Mutating a nanobody against a Spo0A C-terminal domain

The target was a protein from an unclassified Caudoviricetes virus, annotated as the C-terminal part of sporulation initiation factor Spo0A. The site covered parts of several helices, a short loop and both ends of the target chain, and the binder was a nanobody (VHH). All structures and binding effects described here were computed, and none were measured.

Target sequence: MNNRDEIKQELIGLGFNVNSKGIAYFIDAIEYIKENTLEWETMTIYEFIAKKHNSTISRVERTMRFAIEPAIKNIQEKYRYYYKINTSKFLNLIRIQMI

Starting nanobody: QVQLVESGGGLVQTGDSLRLSCAASGRTFSTFFMGWFRQAPGKERELVAAISIRGGRTYYADFAKGRFTISRDNAKNMLYLRMSSLKPEDTAVYYCAASGRILFTTEEKNFHYWGQGTQVTVSS

A model of the two together, with the target as the first chain:
């Protein structure tokens, strides 16, 4: 199992739809965070993904926002974070695990 | 894929110190959670210690607390286990292991890349 497949399986287990375009964007985001753990802003991650996929920041943000929706409850339980989850918060919860 | 090779094992006496090394090659070492596991004859393999990607979080099995230190050098693609105050019950094959998960993990099932192991034997 390669590293991207490991990430993908973990996201599916949280409730991400395997067929969504957004799961691929989250995999890219997580790989970015693994390589840049100490410094990042969510906008920088959107820019990276947009460039990689020849898209726009707005389209990337929207795609990821829709993709996370079915996973929110599982994310809250797994990270014991019982407040509103958006893309930026989820990515930061992931970053904290890697520091 | 990442390839892991342990070294530094050997025969030592009770009370000695020993440092194990794990050299990583292949994909970027600095994207993996890392761990040391050990297996004594006739026993199940067990976690010794685990360390986060950047080294800010560590976990130690109860038998290792206060005696063993896990560390990593991401610039050199190296994982280390410093063992002190060694006892005969520490005799085992020690394995370096890597996990590509997004959560810090101490569970063996989440480590998908393994070295061949290095033998540590502690005599009385």
């Amino acid at each position: 199992m390669n590293n991207r497949d490991e990430i993908k399986q973990e996201l599916i287990g949280l409730g991400f739809n395997v067929n969504s375009k957004g799961i691929a964007y989250f995999i890219d985001a997580i790989e970015y965070i693994k390589e840049n753990t100490l410094e990042w802003e969510t906008m920088t991650i959107y820019e990276f993904i947009a460039k990689k996929h020849n898209s726009t920041i707005s389209r990337v943000e929207r795609t990821m926002r829709f993709a996370i929706e079915p996973a929110i409850k599982n994310i809250q339980e797994k990270y014991r974070y019982y407040y509103k989850i958006n893309t930026s918060k989820f990515l930061n919860l992931i970053r904290i695990q890697m520091i | 894929q990442v390839q892991l090779v342990e070294s530094g094992g050997g025969l030592v006496q009770t009370g000695d110190s020993l440092r194990l090394s794990c050299a990583a090659s292949g994909r970027t070492f600095s994207t993996f959670f890392m761990g040391w596991f050990r297996q004594a004859p006739g026993k199940e393999r067990e976690l010794v210690a685990a360390i986060s990607i950047r080294g800010g979080r560590t976990y130690y099995a109860d038998f290792a607390k206060g005696r063993f230190t896990i560390s990593r050098d991401n610039a050199k693609n190296m994982l280390y286990l410093r063992m002190s105050s060694l006892k005969p019950e520490d005799t085992a094959v020690y394995y370096c292991a890597a996990s590509g998960r997004i959560l810090f993990t101490t569970e063996e099932k989440n480590f998908h890349y393994w070295g061949q192991g290095t033998q540590v034997t502690v005599s009385s």

Numbering runs sequentially along each chain and follows no antibody scheme. Every mutation was in the nanobody, and each mutant was built on and compared with the best design up to that point, called the template.

Y113→R, in CDR3, raised predicted affinity. Tyrosine had hydrogen-bonded to the backbone of target M1. Arginine kept that bond and added a salt bridge to target E6, so a long, positive side chain probably suited this acidic spot. Nanobody L103 also gained packing and a backbone hydrogen bond with target E10, and nanobody R101 no longer sat near the like charge of target K78. This mutant became the template.

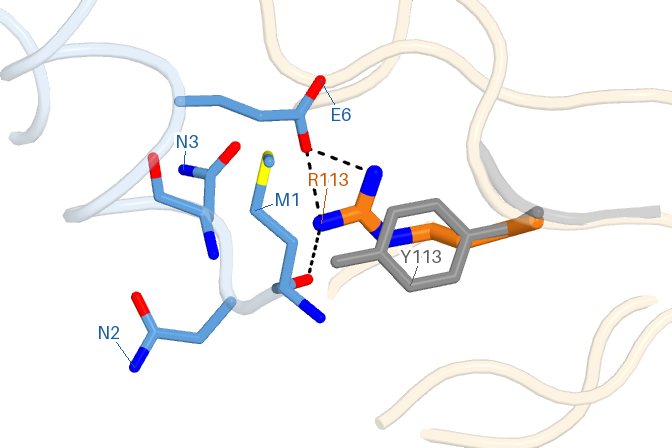
Y113→R beside target M1, N2, N3 and E6, with the old side chain in gray, the new one in orange and target residues in blue. Here and below, any dashes link polar atoms that lie close in one sampled model; the text goes by what most predictions agree on, which may be fewer bonds.

G100→K with I102→K, both in CDR3, was predicted to be very damaging. The backbone of G100 had hydrogen-bonded to target E6 and K34, while I102 had nestled among target I7, E10, I30 and I94. The mutant could not be placed reliably, so its contacts were unknown. Lysine might have crowded the glycine position, pushed a charge into a mostly hydrophobic pocket, or both.

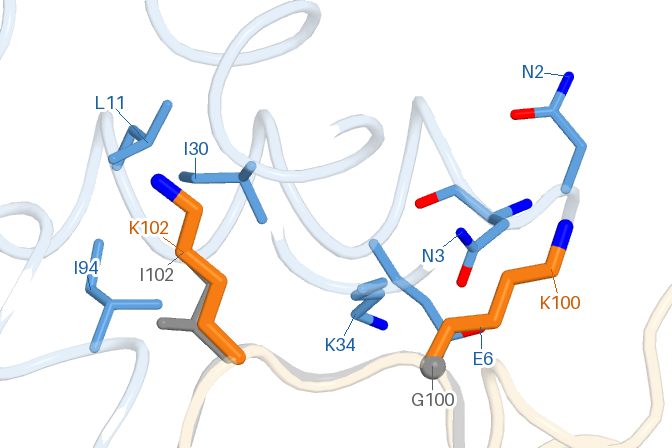
G100→K and I102→K laid onto the template's pose, with target N2, N3, E6, L11, I30, K34 and I94.

With G55→W in CDR2 and R113→I in CDR3, predicted affinity fell sharply. G55 had only grazed target I99, whereas R113 had bonded to target M1 and E6. No dependable binding pose emerged. An isoleucine side chain cannot make those polar contacts, and tryptophan may have strained the CDR2 turn, but the two effects could not be separated.

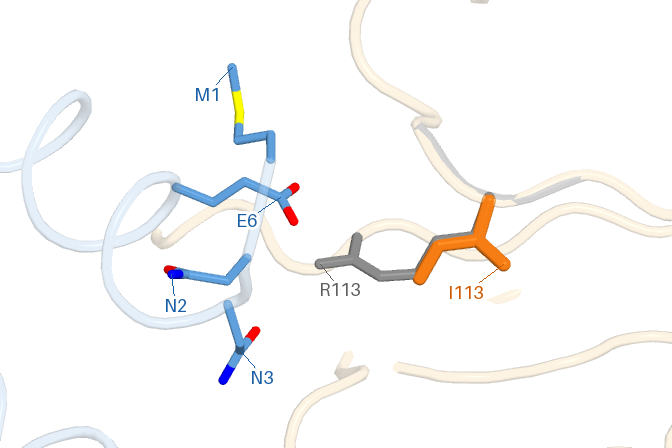
R113→I laid onto the template's pose, near target M1, N2, N3 and E6.

The mutant carrying R54→H in CDR2 and N110→R in CDR3 was expected to be a much weaker binder. R54 had lain against target T37, M98 and I99. Histidine kept the main-chain bond to target M98 and gained a hydrogen bond to target T37, but no longer packed against that methionine. Position 110 only brushed target E6 before and after. The lost packing could have mattered, although neither mutation was tried alone.

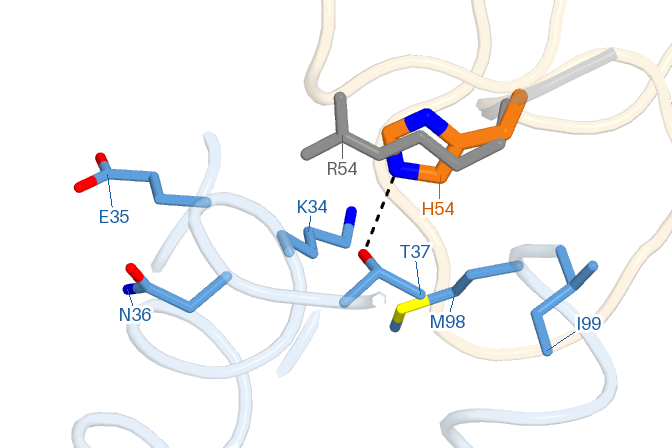
R54→H with target K34, E35, N36, T37, M98 and I99.

S52→N, in CDR2, was predicted to be tolerated, with no clear gain. Serine had hydrogen-bonded to the backbone of target I99, and asparagine bonded to that of target Q97 instead. Nanobody I53 lost its main-chain bond to target M98. The exchange appeared roughly even, and the template was kept.

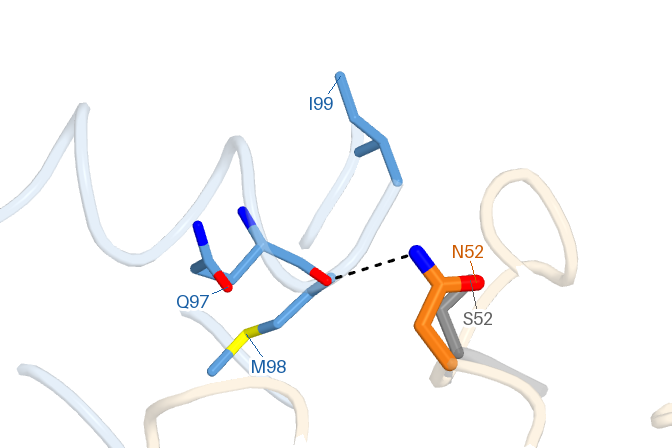
S52→N with target Q97, M98 and I99.

I53→V, also in CDR2, left predicted affinity about the same. Isoleucine had touched target K34 and M98. Valine, one carbon smaller, gave up the lysine but retained both packing and a main-chain bond with the methionine. That suggested the reach from this position to target K34 was dispensable. The template did not change.

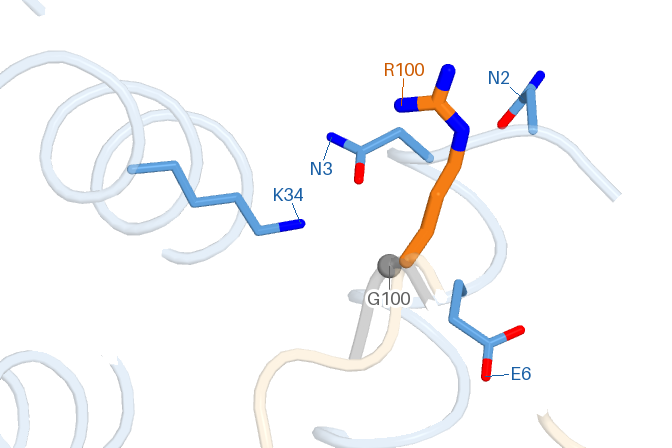
G100→R with target N2, N3, E6 and K34.

Correction of order: the mutant made just before I53→V paired G100→R with F104→V, both in CDR3, and was expected to hurt badly. These positions had bonded through their backbones, G100 to target E6 and K34 and F104 to target Q97. The mutant's position on the target was uncertain. Backbone contacts depend on loop shape, which either substitution could have disturbed.

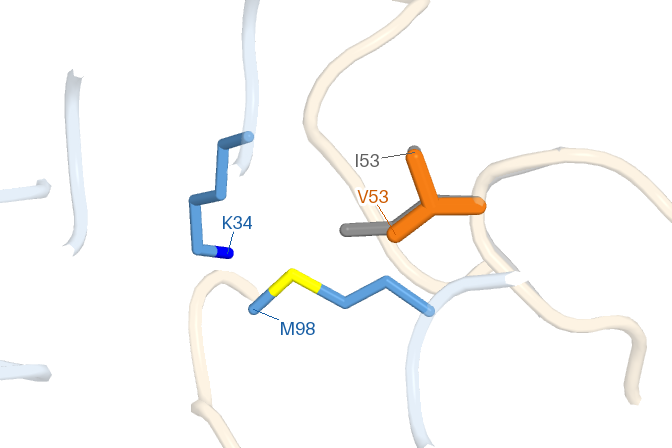
I53→V with target K34 and M98.

F111→Y, in CDR3, was predicted to be neutral. Neither ring made a persistent contact with the target, so the added hydroxyl had no evident partner there. Nanobody L103 lost its packing against target E10 at no apparent cost, and the template stayed as it was.

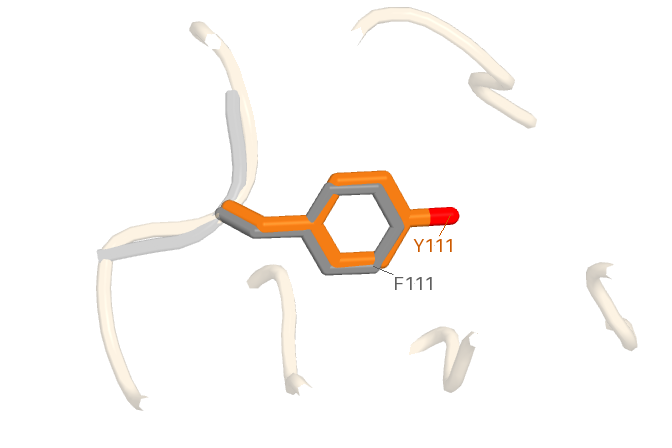
F111→Y, with no target residue close enough to be drawn.

Combining R57→I in CDR2 with I102→N in CDR3 made predicted affinity far lower. R57 had hydrogen-bonded to target Q97, and I102 had occupied the pocket lined by target I7, I30 and I94. The mutant gave no trustworthy pose. A polar amide would be a poor match for those isoleucines, making position 102 a plausible cause, though the change at 57 could have contributed.

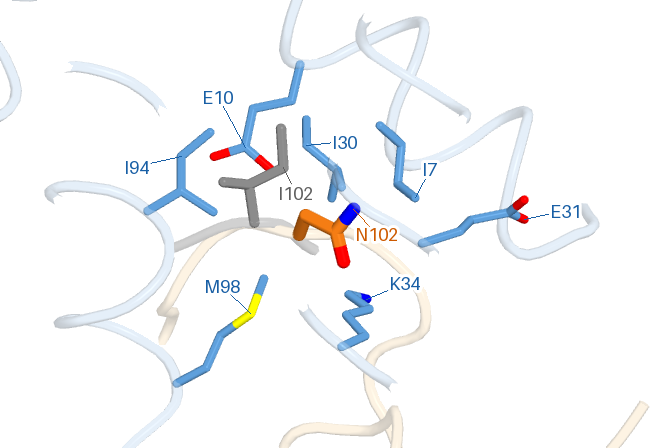
I102→N laid onto the template's pose, with target I7, E10, I30, E31, K34, I94 and M98.

R54→H together with R57→L, both in CDR2, was predicted to be strongly damaging. Histidine again gained a hydrogen bond to target T37 and lost the packing against target M98. Leucine rested against target Q97 where arginine had hydrogen-bonded to it. Both mutants containing H54 fared poorly, which pointed toward a preference for arginine there, but each carried a second mutation.

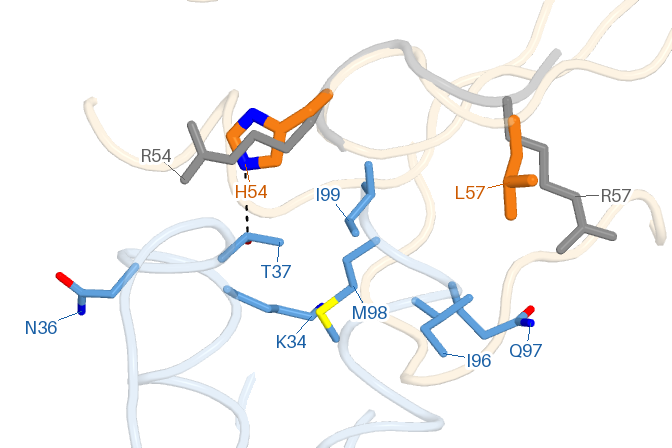
R54→H and R57→L with target K34, N36, T37, I96, Q97, M98 and I99.

R113→N, in CDR3, was expected to give a weaker binder. The hydrogen bond to target M1 and the salt bridge to target E6 both disappeared, and asparagine found no lasting replacement. This single mutation suggested that polarity alone was not enough at 113, and that reach and positive charge mattered. R113 stayed in the template.

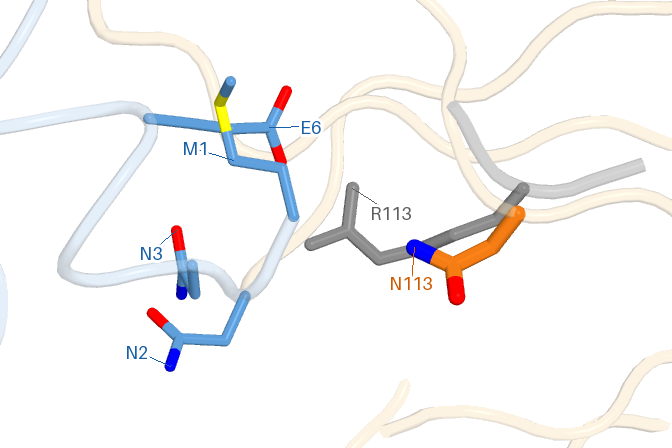
R113→N with target M1, N2, N3 and E6.

When S52→N and I53→V were made together in CDR2, predicted affinity rose. In place of serine's bond to target I99, N52 bonded to the backbones of target Q97 and M98 and packed against the methionine. V53 kept only its packing with target M98, and nanobody R54 gained contact with target L38. Some contacts were lost, including the bonds from nanobody R57 to target Q97 and from nanobody R113 to target M1. Each mutation had been neutral alone on this same template, so the gain belonged to the pair, perhaps because the smaller valine let asparagine settle closer. Both were carried forward.

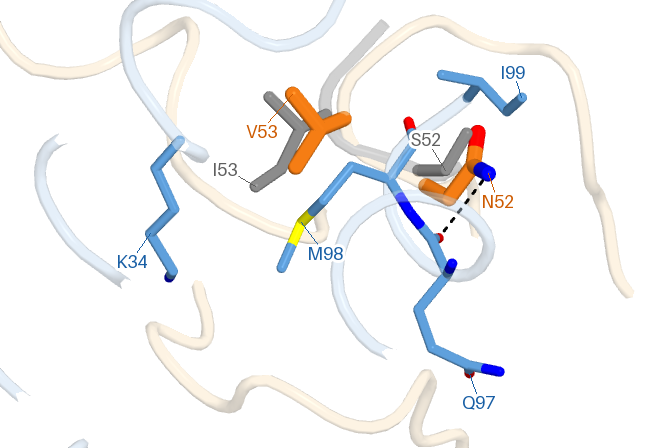
S52→N and I53→V with target K34, Q97, M98 and I99.

I102→L with L103→F, in CDR3, was expected to hurt greatly. L102 touched the same target residues as isoleucine had: I7, E10, L11, I30 and I94. F103 kept contact with target Y79 and Q97 and added packing against target E10 and K78, but lost the backbone hydrogen bond to that glutamate. The contacts did not fully explain so large a drop. Different branching at 102 or extra bulk at 103 may have spoiled a close fit.

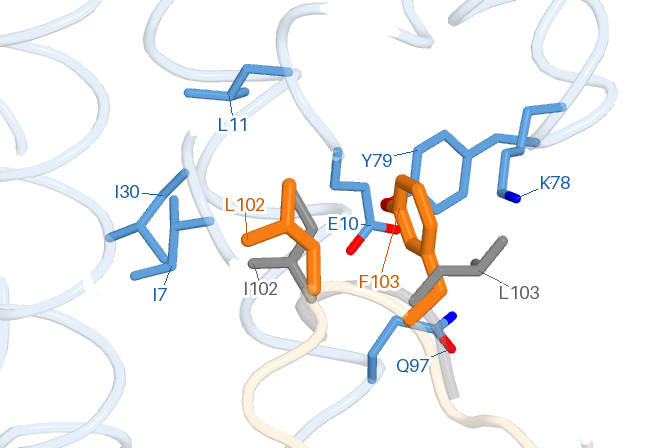
I102→L and L103→F with target I7, E10, L11, I30, K78, Y79 and Q97.

In CDR1, F32→Y plus F33→H was predicted to be tolerated, with little overall change. Y32 leaned on target N3 as phenylalanine had, while H33 only skimmed target Q97 and M98, where F33 had packed. Nanobody H112 gained contact with target M1, and nanobody R54 lost contact with target L38. Gains and losses may have balanced, and the pair was not adopted.

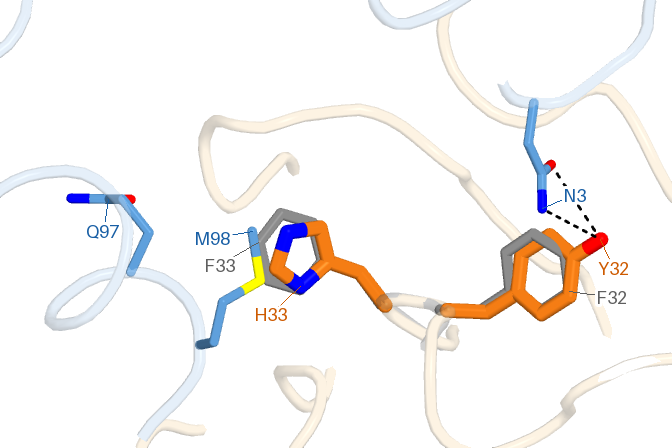
F32→Y and F33→H with target N3, Q97 and M98.

E107→D with F111→Y, in CDR3, was predicted to be advantageous. Neither position held a stable contact with the target before or after, so the contacts offered no explanation. An indirect effect on loop shape was possible. F111→Y had been neutral on an earlier template, but E107→D was never tried alone, so neither could take sole credit. This mutant became the template.

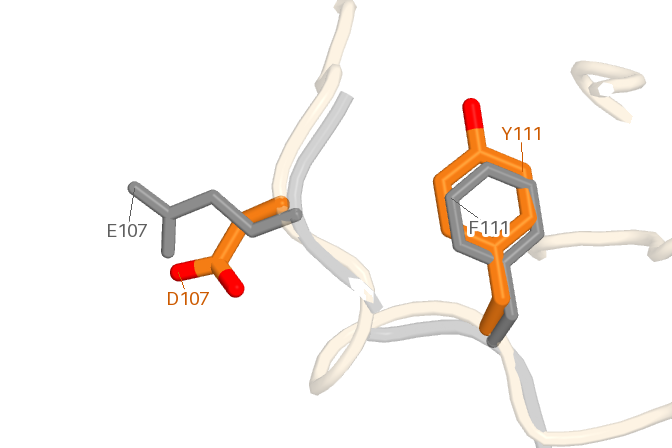
E107→D and F111→Y, with no target residue close enough to be drawn.

Predicted affinity fell steeply with G56→F in CDR2. Glycine had made a main-chain hydrogen bond with target I99, the last residue of that chain. Phenylalanine replaced it with side-chain packing, and a new bond from nanobody N52 to the same residue did not make up the difference. Glycine can adopt backbone angles that other residues resist, and this turn probably relied on that freedom.

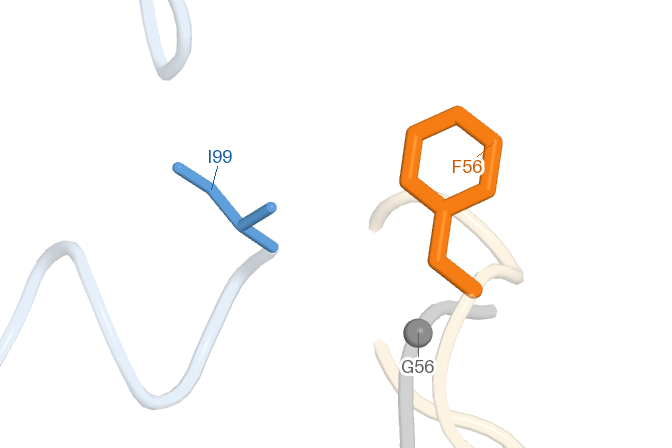
G56→F with target I99.

T31→L, in CDR1, lowered predicted affinity. Leucine preserved threonine's packing and backbone bond with target K34 and also reached target E35. Elsewhere, nanobody V53 lost the main-chain bond to target M98 that it had in this template, nanobody R54 gained a bond to target T37, and nanobody R113 switched a bond from target N3 to M1. A larger, greasy side chain may have suited the charged neighbors less well than threonine did.

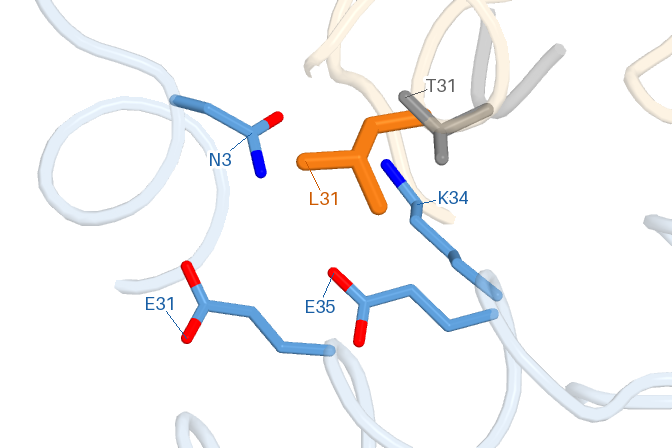
T31→L with target N3, E31, K34 and E35.

F33→Y in CDR1 with F104→L in CDR3 was expected to make a far weaker binder. Y33 kept only a glancing contact with target Q97 and M98, and L104 lost the backbone bond to target Q97. Nanobody V53 also lost its main-chain bond to target M98. Looser packing at 33 had been tolerated in the histidine mutant, so suspicion fell on position 104 or on tyrosine's extra size, without either being isolated.

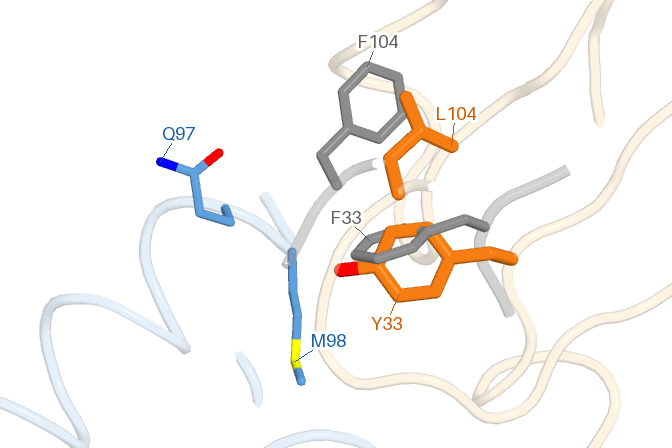
F33→Y and F104→L with target Q97 and M98.

The best design overall carried S52→N, I53→V, E107→D, F111→Y and Y113→R, and it was expected to be a much stronger binder than the starting nanobody. Its interface was modelled with confidence.

Final nanobody: QVQLVESGGGLVQTGDSLRLSCAASGRTFSTFFMGWFRQAPGKERELVAAINVRGGRTYYADFAKGRFTISRDNAKNMLYLRMSSLKPEDTAVYYCAASGRILFTTDEKNYHRWGQGTQVTVSS

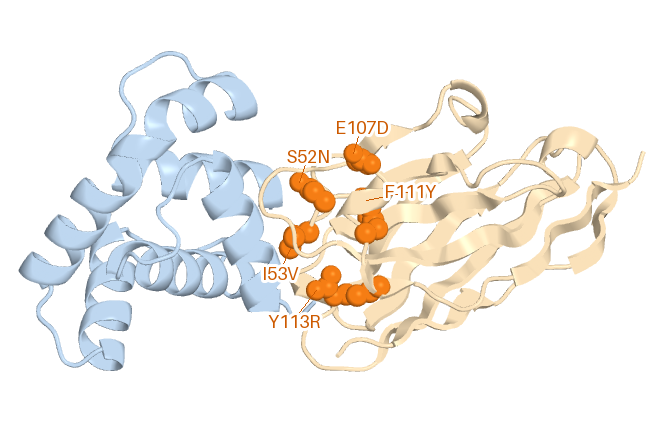
The whole final complex, with the target in pale blue, the nanobody in pale orange and the side chains that differ from the start as orange spheres.

Taken together, the predictions favored a CDR3 with a closely fitted hydrophobic center and positive charges on either side. Nanobody I102 sat among target I7, I30 and I94, and nanobody L103 lay against target Y79 and Q97. Arginines at 101 and 113 paired with target E10 and E6, respectively, while G100 and F104 of the nanobody supplied backbone hydrogen bonds. Away from the interface, D107 and Y111 were favored as a pair for reasons that remained unclear.

At the target's C-terminal Q97 to I99, the predictions favored a CDR2 that could bond to the backbone and pack around the methionine: asparagine at 52 together with valine at 53, glycine at 56, and probably a long arginine at 54. They argued against a bulky ring at 56, a short neutral side chain at 113, and leucine in place of the small, polar T31. They also disfavored every mutant that altered nanobody G100, I102, L103 or F104, even conservatively, though that evidence came entirely from double mutants.